Designing a Minibinder for a Universal Stress Protein

The target is a universal stress protein from Hyphomicrobiales.

Target sequence, possibly a single domain: MAGGKRLLCCVNGSAHAVRAVELACRLGPALGLGLTFLVVNHLRSASGFPPIRALQPEEAKEILDTAVRYARTHGIHDVGAEALEAADVAACVLDYARTRDIEHIVVGTGNPPFIGRLLIGSVSEAIVSGAHCPVTVAR

Starting binder: MKKGYKVFKAKLPDGSTAVVLINKNGRAVLVTDEDEDVVYVFSYDKEKDKLTAIAIKDGKIVLEEDVKMEEF

Predicted structure:
Amino acid sequence: MAGGKRLLCCVNGSAHAVRAVELACRLGPALGLGLTFLVVNHLRSASGFPPIRALQPEEAKEILDTAVRYARTHGIHDVGAEALEAADVAACVLDYARTRDIEHIVVGTGNPPFIGRLLIGSVSEAIVSGAHCPVTVAR
Amino acid sequence: MKKGYKVFKAKLPDGSTAVVLINKNGRAVLVTDEDEDVVYVFSYDKEKDKLTAIAIKDGKIVLEEDVKMEEF
């Protein structure tokens, strides 16, 4: 069967990323979608200094390798992984999703400040607000 | 609301309630904190103002029904 339609699962190495991976693996096959796992390594810059990555390159790779291994262990073979770097993580995710015609986004919650009934985190909230496809937020 | 979405309650076919967001682009967002046998996804048709719940169990779609929404 030809693949072409994809679910994007954003991962960041936290316990919430584990939930997102598990959920993506249940949703993708049921919806007839291949999986793409994405880590966006946040680049922070300071005036007069080189950008600083939130993750070492090997950390980003291990996050993706763990997710891919989980998917394959659960019989999912149409799985890809991408590592990107960006100053604006949410914009990067949204641009990737739009340009690759992603049909569904799964994100975990970050470490949000308490904001009442919904604790989504600022990056996940930006993704939710701007998405051009359905989103599932794993808590 | 100042955020890029509105928050709704959606009554699921099993009698439970889900929190669903409809974002500024007319897309449905589910926020879930449950590790349940059944996982839901939602499809929103903004032209018809219609929310469809799609229930997934054991890797299969087991239900696809229009559901009622109430704004928070």

All structures and binding outcomes here are computational predictions, not assay results.

Round 1. Problem: How does changing binder Leu30 to Val affect binding compared with the starting design?
Solution: It is predicted to bind more tightly. Position 30, on the binder's third strand, keeps its backbone hydrogen bonds to target Val135 and Val137 and now also rests against target Thr136. Valine's preference for strands may steady this pairing. The variant becomes the parent, the best design so far, on which further changes are made.

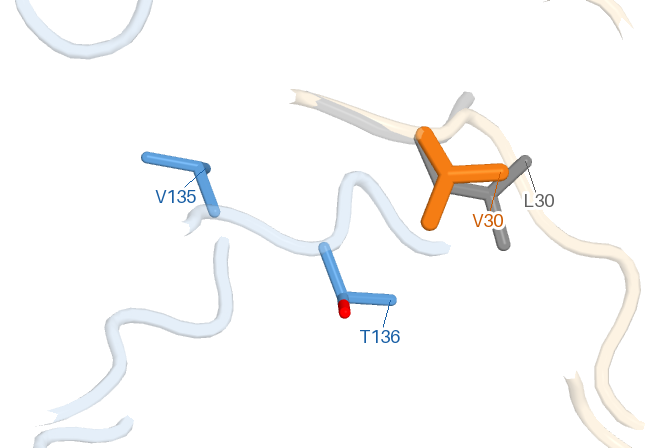
Leu30 to Val, with the old side chain gray, the new one orange, and target Val135 and Thr136 blue. In every panel, a dashed line is a polar contact in that particular model; some don't hold up in repeat predictions, and the text doesn't count them.

Round 2. Problem: Is changing binder Tyr5 to Phe, Asn25 to Tyr and Asp37 to Glu a downgrade from the parent?
Solution: Yes, a predicted downgrade, so the parent stays. Phe5 lacks the hydroxyl that bonded to target Glu125, and Tyr25 loses asparagine's hydrogen bonds to the target backbone at Gly130 and Ala131. Position 37 keeps its contact, making those polar losses the likelier cause.

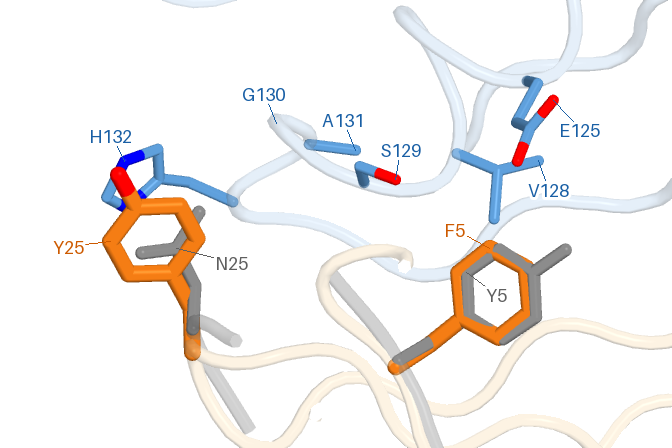
Asn25 to Tyr and Tyr5 to Phe, with target Glu125, Gly130 and Ala131.

Round 3. Problem: True or false: changing binder Thr32 to His, Val38 to Ile and Ile56 to Phe favors binding.
Solution: False; predicted binding is far worse, and the parent stays. Thr32 lay against target Leu23, and Ile56 against target Ala30 and Leu31. Rings may crowd that helix, but the variant cannot be placed reliably enough to tell.

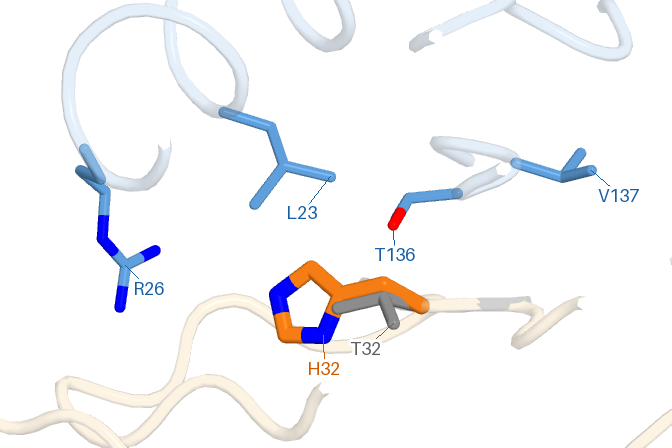
Thr32 to His, with target Leu23 and Thr136.

Round 4. Problem: Describe binding after changing binder Leu21 to Met, Arg27 to Lys and Glu34 to Val.
Solution: Modelled binding is tighter, and all three carry forward. In its loop, Glu34 sat near the like-charged target Glu22. Valine removes that repulsion and adds backbone hydrogen bonding with target Arg139, a plausible but unisolated cause. Met21 makes no lasting contact, and Lys27 gives up a hydrogen bond to target His132.

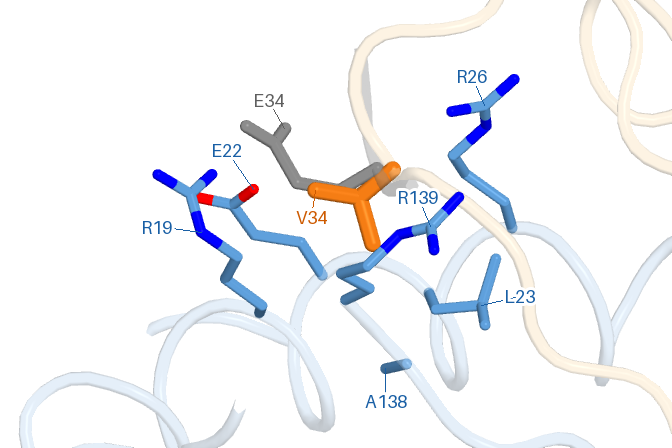
Glu34 to Val, with target Arg19, Glu22 and Arg139.

Round 5. Problem: Should changing binder Val29 to Leu be considered a downgrade?
Solution: Yes, by prediction, and the parent stays. Both side chains reach from the third strand to target Val128 and Val135, while binder Val34 shifts from target Leu23 to Glu22. The longer leucine may nudge the strand out of place.

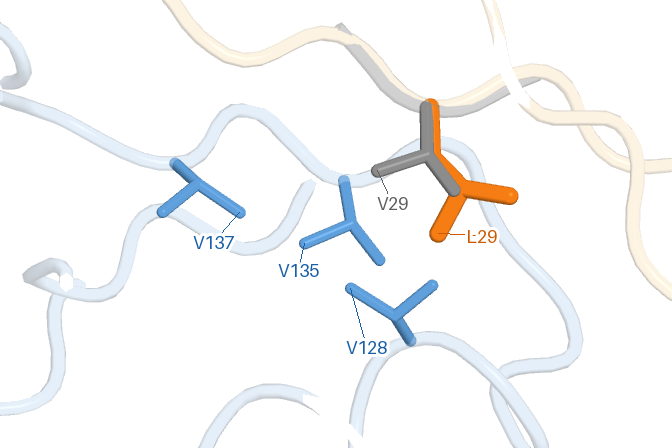
Val29 to Leu, with target Val128 and Val135.

Round 6. Problem: True or false: changing binder Lys3 to Ser, Asn23 to Trp, Lys27 to Asp and Val31 to Trp favors binding.
Solution: False; it is expected to disfavor binding strongly, so the parent stays. No dependable complex emerges. Tryptophan may disrupt Asn23's hydrogen bonds to the target backbone at Val128 and Ala131, or overfill Val31's space beside target Val137 and Arg139.

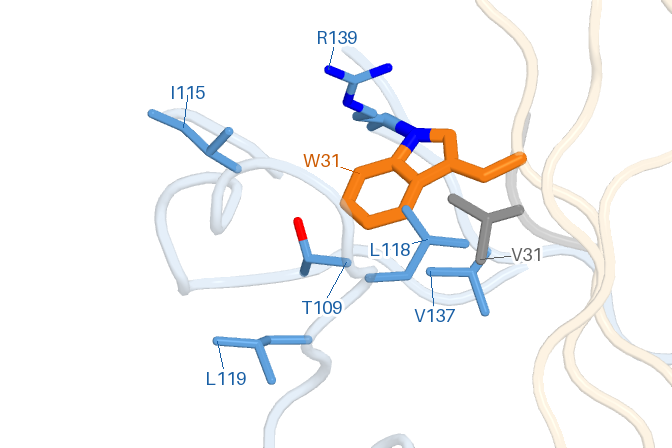
Val31 to Trp, with target Leu118, Val137 and Arg139.

Round 7. Problem: How does binding respond to changing binder Met21 to Ala, Thr32 to Ala and Phe42 to Asp?
Solution: Computed binding is far weaker, and the parent stays. Ala32 retains threonine's contacts and the other positions hardly meet the target, so their contacts explain little. Losing two large hydrophobic side chains may unsettle the binder's fold; packing elsewhere against target Glu125, Thr136 and Val137 is lost.

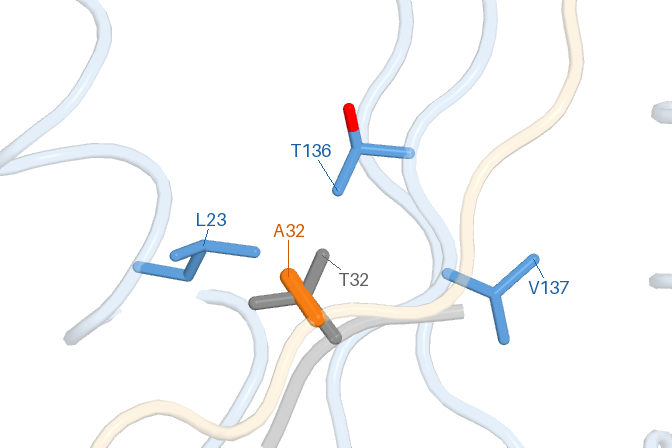
Thr32 to Ala, with target Leu23, Thr136 and Val137.

Round 8. Problem: Is changing binder Lys3 to His, Lys27 to Tyr, Val29 to Ala and Thr32 to Val a downgrade?
Solution: No, a predicted upgrade, and the new parent. His3 trades a backbone hydrogen bond with target Ser129 for a side-chain bond to target Glu125. Val32 keeps its strand pairing and picks up target Thr136, which binder Val30 releases. Tyr27 and Ala29 keep their predecessors' partners. No single change can claim the gain.

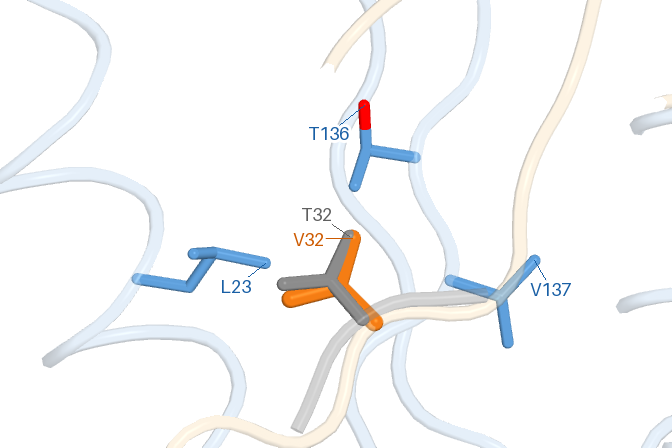
Thr32 to Val, with target Leu23 and Thr136.

Round 9. Problem: True or false: changing binder Tyr5 to Lys, Val30 to Ser, Ile56 to Lys and Ile61 to Tyr favors binding.
Solution: False; modelled binding suffers greatly, and the parent stays. Lys5 forms a salt bridge with target Glu125 but loses the ring's packing on that helix. Lys56 no longer reaches target Leu31, while Ser30 keeps its backbone bonds. New charge pairing apparently cannot repay the lost packing.

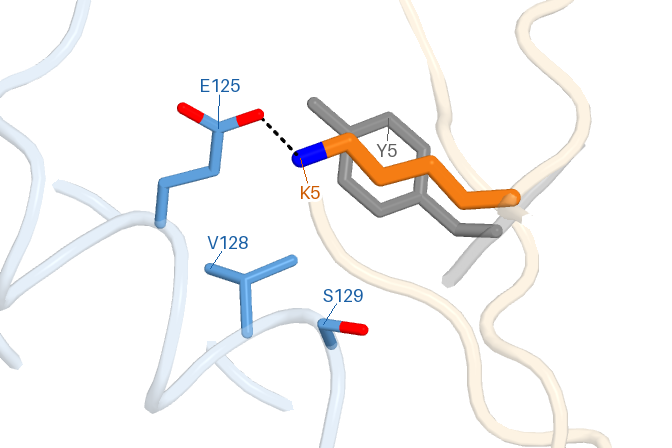
Tyr5 to Lys, with target Glu125, Val128 and Ser129.

Round 10. Problem: Describe binding after changing binder Tyr27 to Gly.
Solution: It is predicted to bind much like the parent, which stays. The ring's contacts with target His132 and Cys133 vanish. Glycine gains a backbone hydrogen bond to target Ala131 as binder Asn25 loses its own, and the ring seems dispensable.

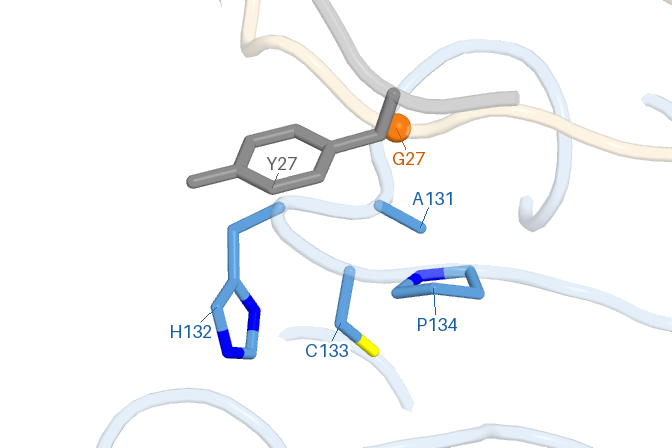
Tyr27 to Gly, with target Ala131, His132 and Cys133.

Round 11. Problem: Is changing binder Ala29 to Lys, Phe42 to Leu, Ile56 to Leu and Lys60 to Leu a downgrade?
Solution: Yes, a severe predicted downgrade, so the parent stays. The binder's placement is too uncertain to read contacts. Ala29 faced target Val128 and Val135, and a long, charged lysine in that hydrophobic spot is the leading suspect.

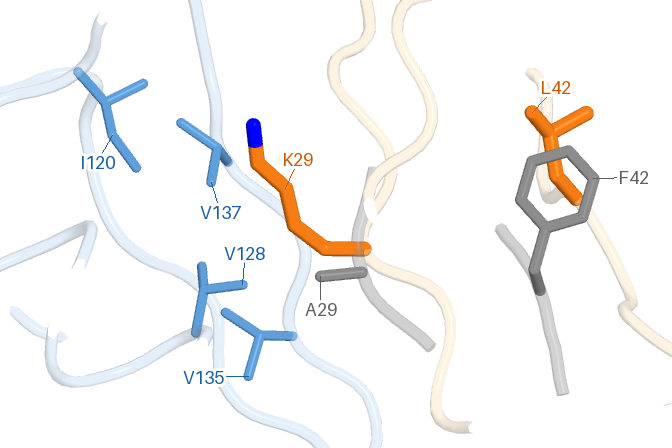
Ala29 to Lys and Phe42 to Leu, with target Val128 and Val135.

Round 12. Problem: True or false: changing binder Val41 to Leu favors binding.
Solution: False; computed binding is essentially unaffected, and the parent stays. On the fourth strand, leucine still meets target Leu27, His104 and Thr136, and adds target Leu31. This patch appears to accept extra bulk without rewarding it.

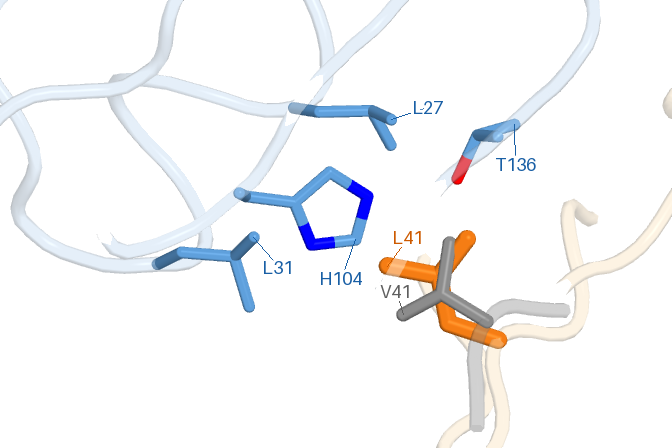
Val41 to Leu, with target Leu27, Leu31 and His104.

Round 13. Problem: How does binding respond to changing binder Ala28 to Val, Ala29 to Leu, Asp35 to Tyr and Ile56 to Val?
Solution: Predicted binding is far weaker, and the parent stays. Tyr35 forfeits the salt bridge to target Arg19. Leu29, unfavorable in round 5, may push the neighboring helix away, since binder Tyr5 loses its hydrogen bond to target Glu125 and binder Met21 parts from target Val128. Val28 preserves the strand pairing.

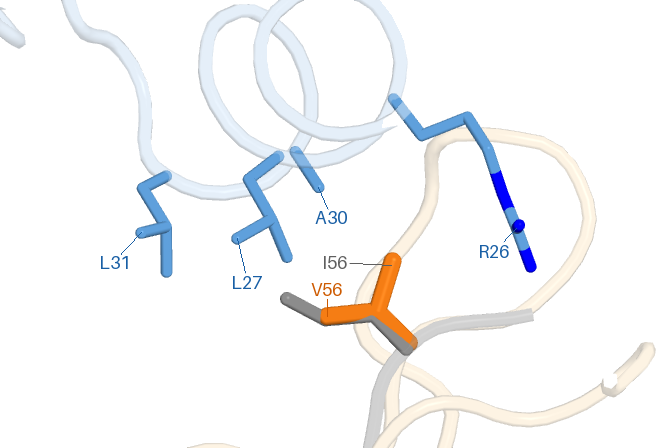
Ile56 to Val, with target Leu27, Ala30 and Leu31.

Round 14. Problem: Should changing binder Val31 to Ile count as a downgrade?
Solution: No, it is modelled as a lateral move, and the parent stays. Isoleucine keeps target Val137 and Arg139 and also reaches target Ile120. Either branched hydrophobic residue seems to suit this strand position.

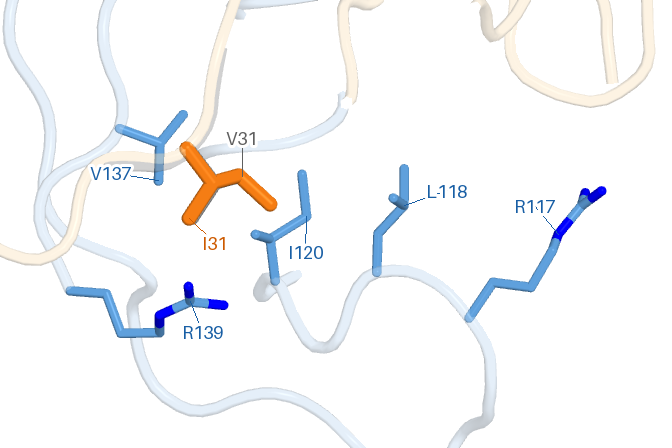
Val31 to Ile, with target Ile120, Val137 and Arg139.

Round 15. Problem: True or false: changing binder Tyr5 to Arg, Val7 to Ile, Ala29 to Asn and Val31 to Ala favors binding.
Solution: False; it is expected to disfavor binding, so the parent stays. Arg5 only grazes target Glu125, and Ala31 falls short of target Val137. Asn29 bonds to the backbone of target Val135, but binder Ala28 loses its pairing there. Any of these losses could contribute.

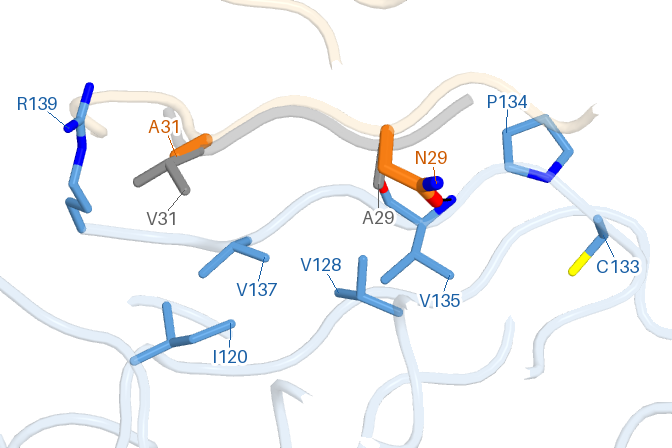
Ala29 to Asn and Val31 to Ala, with target Val135, Val137 and Arg139.

Round 16. Problem: Describe binding after changing binder Ile61 to Leu.
Solution: Computed binding roughly matches the parent, which stays. Isoleucine on the sixth strand merely brushes target Ala30 and Leu31, and leucine brushes only the former, so little seems to be at stake.

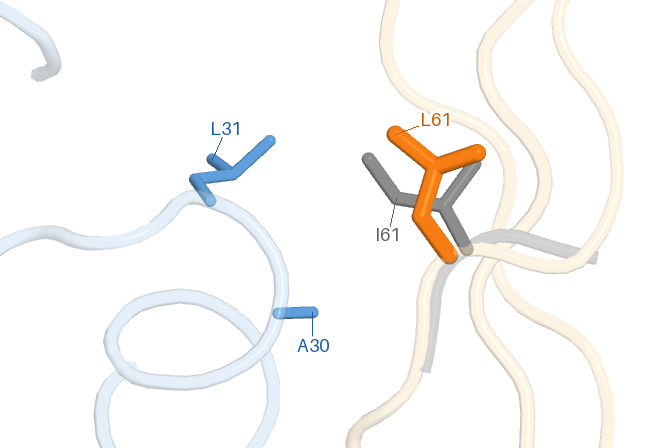
Ile61 to Leu, with target Ala30 and Leu31.

Round 17. Problem: Is changing binder Val39 to Trp a downgrade?
Solution: No, the prediction is about level, and the parent stays. Tryptophan keeps target Leu23 and leans on target Arg26, but that arginine loses its hydrogen bonds to the binder backbone at Glu36 and Asp37. Gain and loss may cancel.

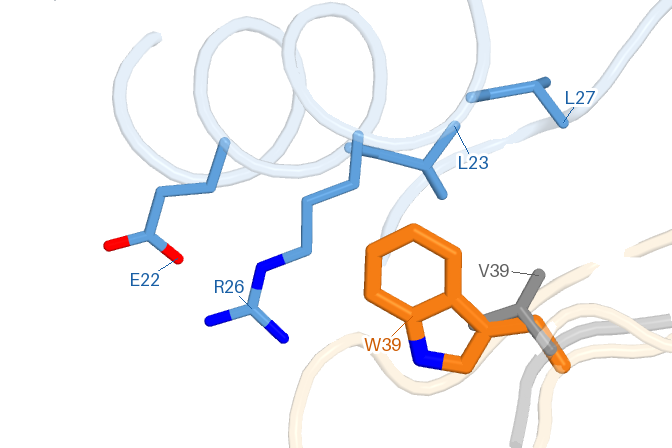
Val39 to Trp, with target Leu23 and Arg26.

Round 18. Problem: True or false: changing binder Val30 to Asn, Asp33 to Glu and Ile56 to Val favors binding.
Solution: False; predicted binding is about the same, and the parent stays. Asn30 preserves the backbone pairing, the longer Glu33 forms a salt bridge with target Arg139, and Val56 exchanges target Leu31 for Leu27. The changes may each be neutral or may offset one another.

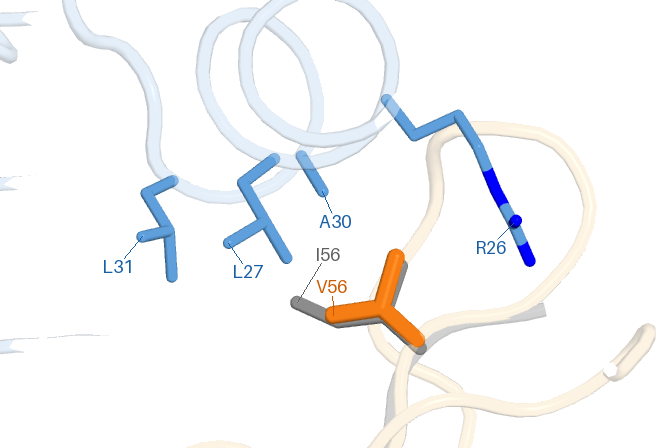
Ile56 to Val, with target Leu27, Ala30 and Leu31.

The best design comes from round 8 and is predicted to bind far better than the start, with a confidently modelled interface. It carries Lys3 to His, Leu21 to Met, Arg27 to Tyr, Val29 to Ala, Leu30 to Val, Thr32 to Val and Glu34 to Val.

Final binder: MKHGYKVFKAKLPDGSTAVVMINKNGYAAVVVDVDEDVVYVFSYDKEKDKLTAIAIKDGKIVLEEDVKMEEF

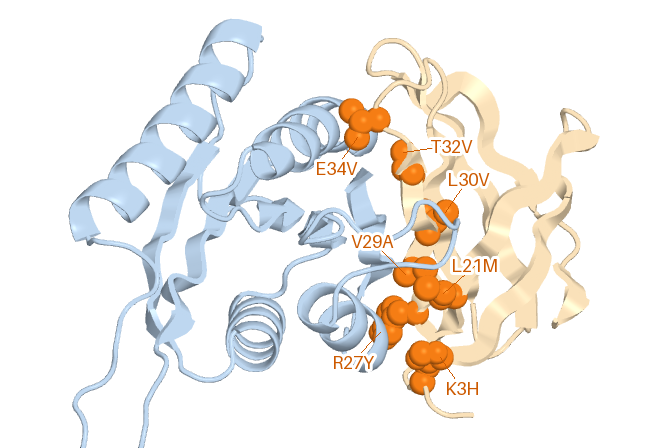
The final complex, with the target pale blue, the binder pale orange, and side chains that differ from the start as orange spheres.

The predictions favor a binder whose backbone at positions 28, 30, 32 and 34 pairs with the target strand from Val135 to Arg139. Valine suits binder positions 30, 32 and 34, valine or isoleucine suits 31, and 29 does best small and nonpolar. Around this strand, the favored binder keeps hydrogen bonds from His3 and Tyr5 to target Glu125, and from Asn23 and Asn25 to the target backbone. Binder Asp35 pairs with target Arg19, while hydrophobic binder residues at 39, 41 and 56 cover target Leu23, Leu27, Ala30 and Leu31.

Binder positions 27, 39, 41 and 61 tolerate some variation, but the predictions disfavor leucine at 29. Less certainly, because the changes came in groups, they argue against charge at 29 or 42, an acid at 34, large rings at 23, 31, 32 or 56, and replacing Tyr5, Asn25 or Asp35.